A lysine on a loop of the target, a TIGR02453 family protein from Caulobacterales, sat among three acidic side chains of the starting nanobody. The site also took in an aromatic patch, an arginine-rich loop and a loop bearing a serine and a glutamate. All structures here were modelled, and every effect on binding is a prediction drawn from them rather than a measurement.

The target sequence was: MTRSAFPGFAAADLAFLTGLAAHNDREWFTAHRAVYDERLKPTLSALIDALNGAFAARDLPLAGDPKKSVFRIHRDVRFSKDKRPYKTHVSATLTRDGQKLSPGLVYVHIEPEGGPAPAFDPETIDPLDPSTLPSAQAAETGYAGSGPFAAAGFYLSERPHIDAFRRAIVADPKGWAAVEKALTAKGLPLEPGEPTKRMPKGFEDQAGGPLEAALKRTRWLVRRPLTGTEIGGAGLADIIADFVADARPLLVFGWKALR

The starting nanobody, numbered sequentially rather than by an antibody scheme, was: EVQLVESGGGVVQPGGSLRLSCAASGFTFSQSSMSWVRQAPGKGPEWVSRISAMGDSKYYADSVKGRFTISRDNSKNTLYLQMNSLRPEDTALYYCARWDFDERRWDSSSQGTLVTVSS

In silico complex, binder last:
Amino acid sequence: MTRSAFPGFAAADLAFLTGLAAHNDREWFTAHRAVYDERLKPTLSALIDALNGAFAARDLPLAGDPKKSVFRIHRDVRFSKDKRPYKTHVSATLTRDGQKLSPGLVYVHIEPEGGPAPAFDPETIDPLDPSTLPSAQAAETGYAGSGPFAAAGFYLSERPHIDAFRRAIVADPKGWAAVEKALTAKGLPLEPGEPTKRMPKGFEDQAGGPLEAALKRTRWLVRRPLTGTEIGGAGLADIIADFVADARPLLVFGWKALR
Amino acid sequence: EVQLVESGGGVVQPGGSLRLSCAASGFTFSQSSMSWVRQAPGKGPEWVSRISAMGDSKYYADSVKGRFTISRDNSKNTLYLQMNSLRPEDTALYYCARWDFDERRWDSSSQGTLVTVSS
């Protein structure tokens, strides 16, 4: 029994994220924290519960926990050029075992659609005034101006898992080709995947062949951009679940590869 | 609230050993890849070592490989760094950090623990 249905992200609650982007400091966050704690975060938790139901209805073996699957909004900026203490989005992951970062995940990223234009305007740029230049931190954060989206697949950071995925591709090249074809037919091409410059060690015999691009990847992901209308609507969980169903061939391949 | 608290730093002679600890709370430690990062006086941060969430993969910077050993005890929410054969260039403020998947960077909310290697 759900405690609450997912109502969509209200524009007023998403305006908190816009305000946080404009006033990214502890004082502003503390003054408006009630919107985050009482509205935005509980709405994301409701989406996770709705996704659990939508995945179950589609026989997709993915789940999340309304509390544990949510990423925190605070940033530690010690190791970053971008010193803003807060993220300007809310996000969560859902996985096969409900653990946040288990291999084979669905990532949900919520922010206002069409956020403010970058502070970049060619007519206002003064190359001698660093404050007028596009932020170098935008590339480092990976979230500046991205808009809302969902992603599915394998974001792997451990060498043995990456190599296991590669070995599975080499062991079943026709199965992998079928995965790529199924994704392309649904308009879901694989993301570039942070590829290596050279063939990975142990896979050099595949250089110049049909598997080269796939083996150079370190991540195997597809993504679905979302619109402001979609994230504001009560049907968002079904939209995301349909996308994940289209990504099922990738998920099944990778789960088998990492078994 | 995420908290990381380092301990075990101190002053040691070259060739000596220290064991650093990092107590973690406010997140699911056993699901998080963890790292040690150090910052020598007047220098930028330098990544030292990383351990996977389950502890089955460990990585080291070339400058510490063979001398430092990273480990974790998920039942105690604690990360460790065993530092042997210490050198003066290991003098730094040491931080533990968790991987923030969402930001794709190491995240630490701590003061660090100071290691000084001098004769």
């Amino acid at each position: 029994m759900t405690r609450s249905a997912f109502p969509g992200f209200a524009a007023a609650d998403l305006a908190f994220l816009t305000g946080l982007a404009a006033h990214n400091d502890r004082e502003w966050f503390t003054a408006h924290r009630a919107v985050y704690d009482e509205r935005l975060k509980p709405t994301l938790s409701a989406l996770i519960d709705a996704l659990n139901g939508a995945f179950a209805a589609r026989d997709l073996p993915l789940a999340g926990d309304p509390k544990k699957s949510v990423f925190r909004i605070h940033r530690d900026v010690r190791f970053s050029k971008d010193k803003r203490p807060y993220k300007t989005h809310v996000s969560a992951t859902l996985t096969r075992d409900g653990q946040k970062l288990s291999p084979g995940l669905v990532y949900v990223h919520i922010e206002p659609e069409g956020g403010p234009a970058p502070a970049f305007d060619p007519e206002t740029i003064d190359p001698l005034d660093p404050s007028t230049l596009p932020s170098a931190q935008a590339a480092e954060t990976g979230y500046a101006g991205s808009g809302p989206f969902a992603a599915a697949g394998f974001y792997l950071s451990e060498r043995p898992h990456i190599d296991a995925f590669r070995r599975a591709i080499v062991a079943d090249p026709k199965g992998w080709a079928a995965v790529e074809k199924a994704l392309t037919a649904k308009g879901l091409p694989l993301e570039p995947g942070e590829p290596t410059k050279r063939m990975p060690k142990g896979f050099e015999d595949q250089a110049g062949g049909p598997l080269e691009a796939a083996l150079k990847r370190t991540r195997w992901l597809v993504r679905r951009p979302l619109t402001g209308t979609e994230i504001g609507g009560a049907g968002l969980a079904d939209i995301i679940a349909d996308f994940v169903a289209d990504a099922r061939p990738l998920l099944v391949f990778g789960w088998k590869a990492l078994r | 609230e995420v908290q990381l608290v380092e301990s075990g730093g101190g002053v040691v002679q070259p060739g000596g050993s220290l064991r650093l600890s990092c107590a973690a709370s406010g997140f699911t430690f056993s699901q998080s890849s963890m790292s040690w990062v150090r910052q020598a006086p007047g220098k930028g941060p330098e990544w030292v070592s990383r351990i996977s969430a389950m502890g089955d993969s460990k990585y080291y910077a070339d400058s510490v490989k063979g001398r430092f050993t990273i480990s974790r005890d998920n039942s105690k929410n604690t990360l460790y760094l065993q530092m042997n054969s210490l050198r003066p260039e290991d003098t730094a403020l040491y931080y533990c950090a968790r991987w923030d998947f969402d930001e794709r960077r190491w995240d630490s909310s701590s003061q660090g623990t100071l290691v000084t290697v001098s004769s």

Each round was compared with the parent sequence, the best design up to that point. In the first, D102→M in the binder's CDR3 sent computed binding down. The aspartate had formed a salt bridge with that lysine, target K87, and hydrogen bonds with target H89, S91 and Y107. Methionine probably could not serve these polar partners, and the variant had no reliable pose.

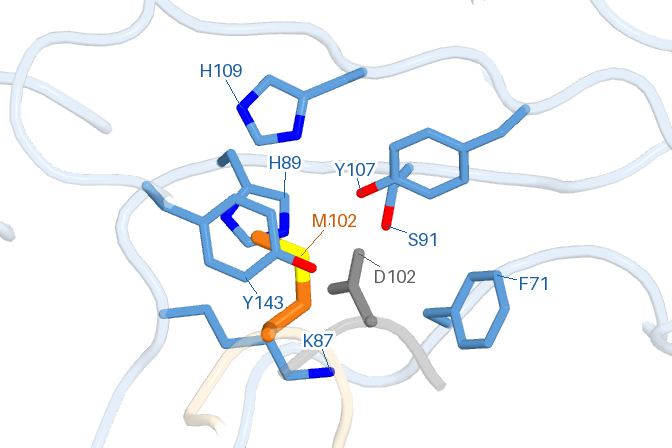
D102→M is laid onto the parent's pose, with the old side chain gray, the new one orange and target residues, including K87, H89, S91 and Y107, blue. Dashes in these pictures mark polar contacts in a single prediction; only those that persist from model to model count as bonds in the text.

R50→L, at the start of the binder's CDR2, was predicted to weaken binding. The arginine had paired with target E158 and hydrogen-bonded to the side chain and backbone of target S157. Leucine can do neither, which may explain why the variant could not be placed with confidence.

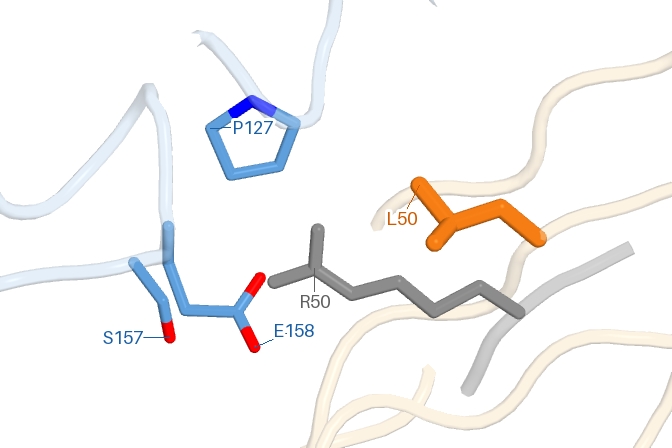
R50→L is shown with target P127, S157 and E158.

For S33→W in CDR1, the predicted effect was positive, and the change was kept. Serine had scarcely reached target E158, whereas tryptophan hydrogen-bonded to it and to the backbone of target S157. Binder M54 also gained contacts with target E158 and P160. The closer fit to this loop apparently outweighed packing lost by binder Q31, S52 and F101.

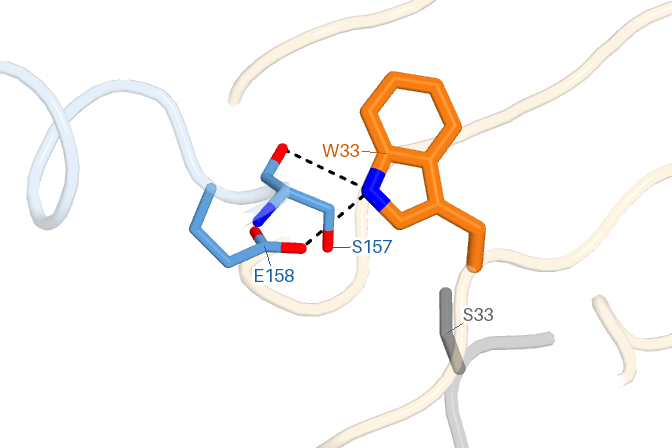
S33→W is shown with target S157 and E158.

With M54→D in CDR2, computed binding went down sharply. Methionine had lain against target E158 and P160, and its replacement left the pose uncertain. A carboxylate here would probably be repelled by the glutamate while offering the proline little nonpolar surface.

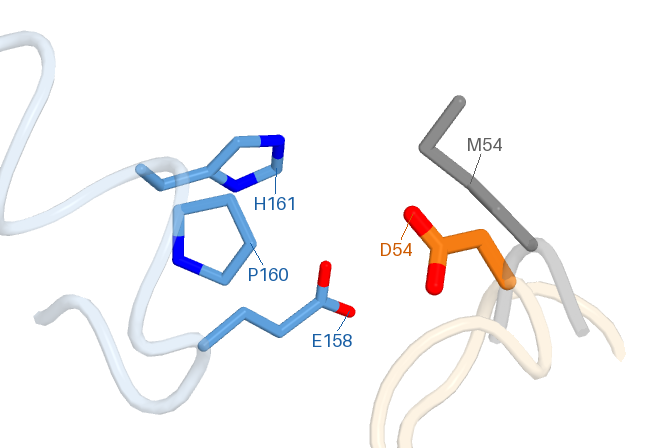
M54→D appears beside target E158, P160 and H161.

The neighbouring change A53→P was predicted to weaken binding greatly, and no dependable pose emerged. The alanine's backbone had hydrogen-bonded to target E158. Proline lacks an amide hydrogen and restricts the backbone, so it may have removed that bond or distorted the CDR2 turn.

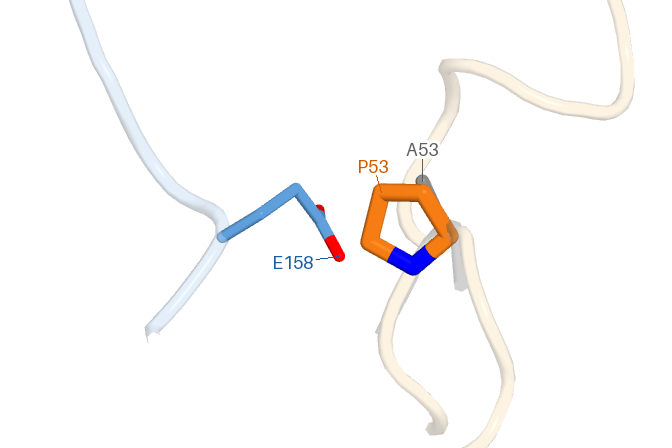
A53→P is laid onto the parent's pose beside target E158.

R105→S in CDR3 raised computed binding and entered the parent sequence. Arginine had hydrogen-bonded to target S80 but held its positive charge close to target R75. Serine made no lasting contact, and the pose shifted: binder E103 settled against target R75, while binder D107 and S109 gained contacts with target D76. Relief of repulsion plausibly outweighed the losses, which included a backbone bond from binder S108 to target R78.

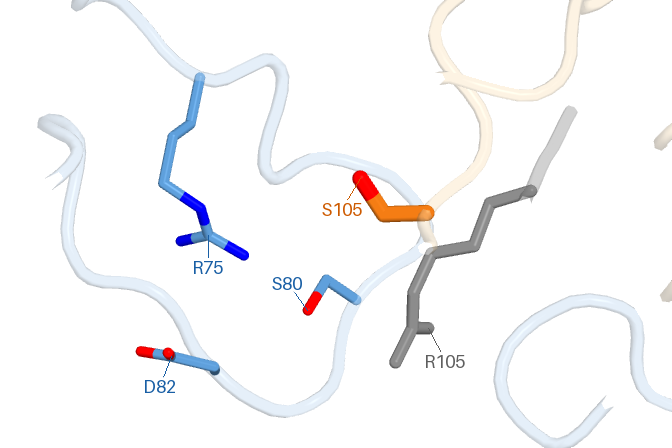
R105→S is shown with target R75, S80 and D82.

The next round, E103→D in the same loop, had a positive predicted effect and was carried forward. Both acids rested against target R75 and K87 and formed a salt bridge with the arginine. The contacts therefore did not explain the gain, although a shorter side chain may lose less freedom on binding.

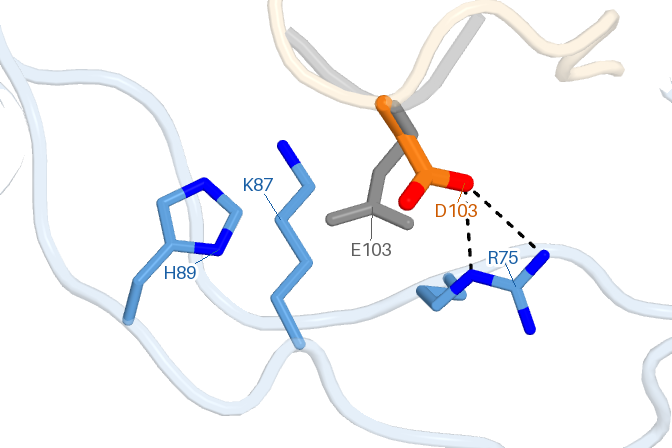
E103→D appears with target R75, K87 and H89.

After Q31→Y in CDR1, computed binding went down. Glutamine had hydrogen-bonded to target S102 and the backbone of target L101. Tyrosine lay against both, and against target Q99, but made neither bond. Broader packing seemed a poor exchange for a well-placed amide.

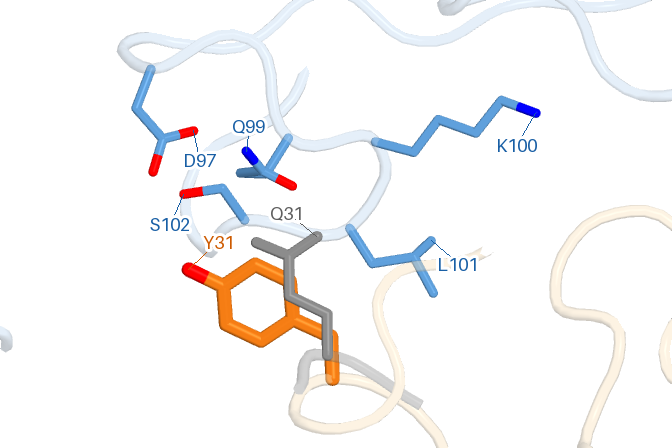
Q31→Y is shown by the target loop carrying Q99, L101 and S102.

F101→W in CDR3 left predicted binding about the same, so phenylalanine stayed. Either ring sat against target F71, L101, Y107 and Y155, a largely aromatic surface suited to a flat, nonpolar partner. The larger indole reached no new residue, and elsewhere binder W33 lost a hydrogen bond to target S157.

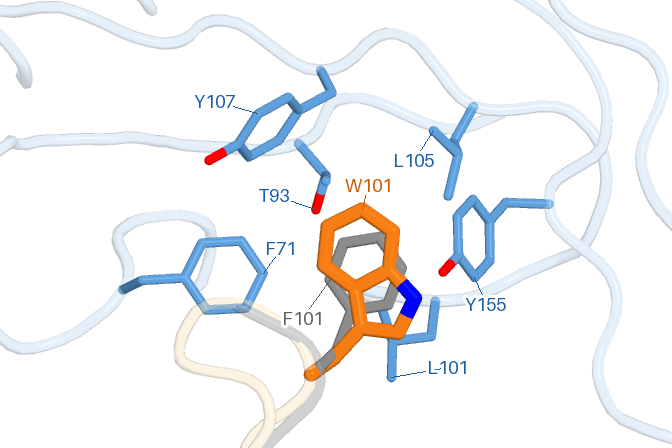
F101→W is shown among target F71, L101, Y107 and Y155.

The predicted effect of D100→N, also in CDR3, was strongly negative. Aspartate had formed a salt bridge with target K87, while asparagine only grazed that lysine and target F71. Binder D102 gained packing against the lysine, and binder S108 lost a hydrogen bond to target R78. Since the amide nearly matches the acid in shape, the missing charge was the likeliest cause.

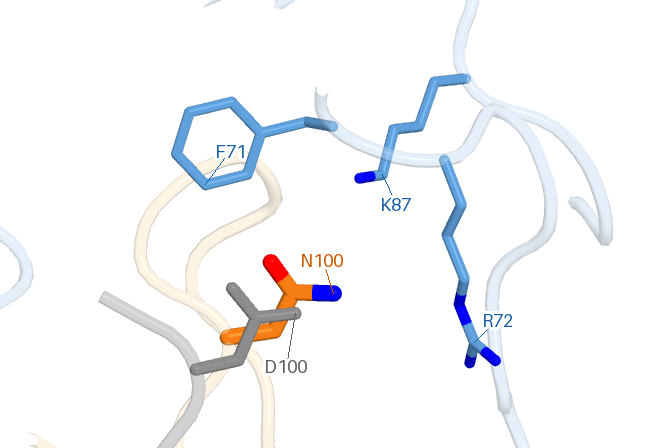
D100→N appears with target F71, R72 and K87.

D102→H in the same loop drove computed binding far down and left no trustworthy pose. Histidine can form hydrogen bonds, but it is bulkier than aspartate and lacks its negative charge. Taken with the methionine variant, this suggested that the cluster of target K87, H89, S91 and Y107 favored a compact carboxylate.

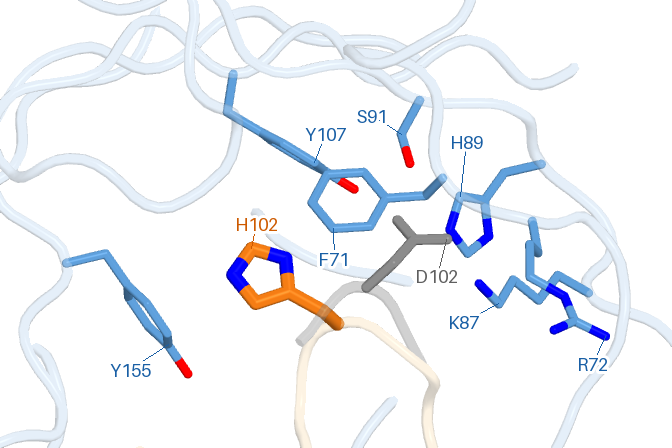
D102→H is shown among target K87, H89, S91 and Y107.

For R104→K in CDR3, the predicted effect was essentially neutral, and the parent sequence kept arginine. Both side chains leaned on target Y155. A long, basic residue apparently sufficed, with no special need for the guanidinium group.

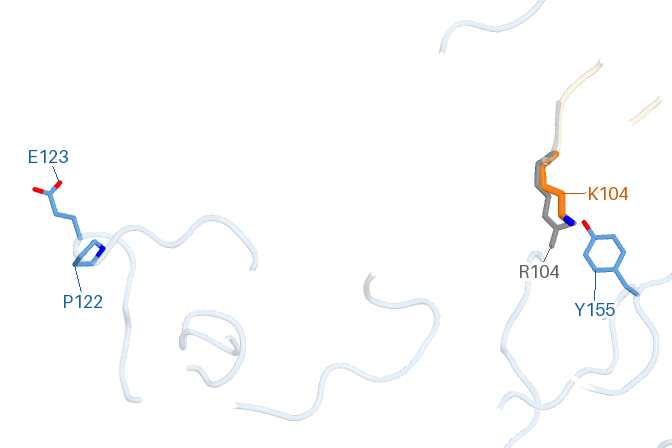
R104→K appears with target P122, E123 and Y155.

One position along, S105→P was predicted to weaken binding severely, and the variant's placement was uncertain. Serine had only brushed target R75, so lost contacts hardly explained the result. Both residues avoid the original arginine's charge, which pointed to proline's rigid backbone disturbing the shape of CDR3.

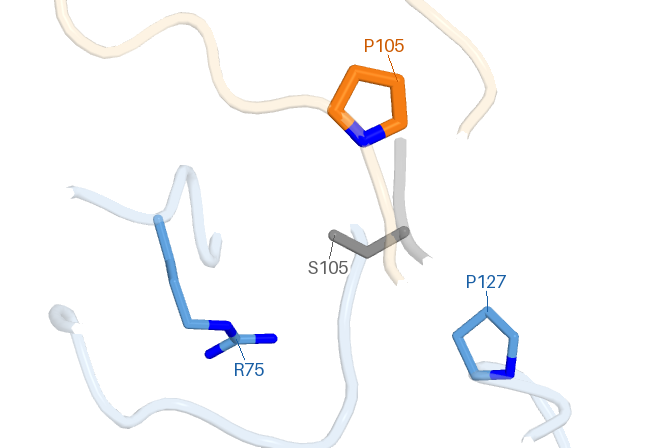
S105→P is laid onto the parent's pose with target R75 and P127.

M54→N in CDR2 lowered computed binding. Asparagine kept the backbone bond to target E158 and added another hydrogen bond there, but gave up methionine's packing against target P160 and H161. Binder D56 also lost its contact with that proline. Together with the aspartate variant, this implied that nonpolar reach mattered more here than an extra polar bond.

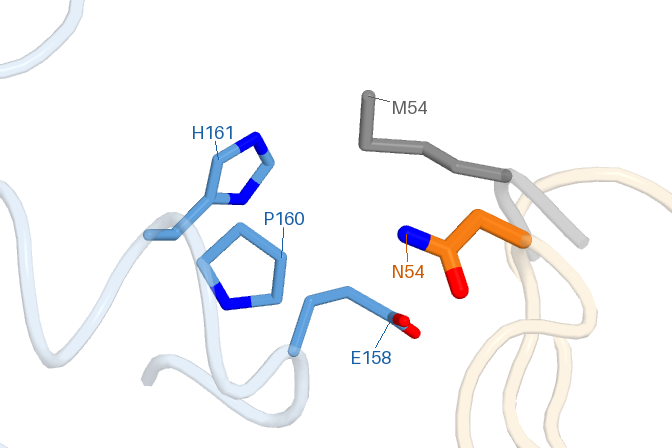
M54→N is shown with target E158, P160 and H161.

The best design of the series carried S33→W, E103→D and R105→S. It ranked far above the start in predicted binding, and its interface was modelled with confidence.

Its sequence was: EVQLVESGGGVVQPGGSLRLSCAASGFTFSQSWMSWVRQAPGKGPEWVSRISAMGDSKYYADSVKGRFTISRDNSKNTLYLQMNSLRPEDTALYYCARWDFDDRSWDSSSQGTLVTVSS

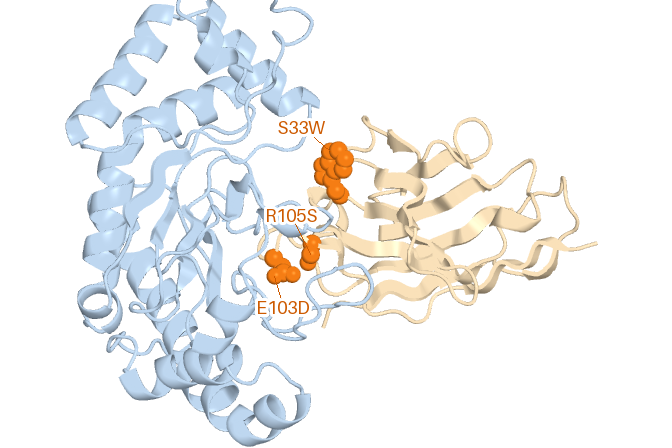
The whole final complex is shown with the target pale blue, the binder pale orange and side chains that differ from the start as orange spheres.

Against this target, the predictions favored an acidic CDR3: aspartate at binder position 100 for target K87, at 102 for that lysine and its polar neighbours, and at 103 for target R75. They accepted either phenylalanine or tryptophan at binder 101, and arginine or lysine at 104. Along the target loop from S157 to H161, they preferred tryptophan at binder 33, alanine at 53 and methionine at 54. Glutamine suited binder 31, and arginine outranked leucine at 50, although it made no contact in the final model. Among untested positions, binder V37, P45, Y95 and A97 surrounded target F79, and binder D107 paired with target R72.

The changes to avoid, by these predictions, were removing the charge at binder 100 or 102, placing arginine at 105 near target R75, putting a short polar residue at 54, trading the hydrogen bonds at 31 for bulk, and introducing proline at 53 or 105.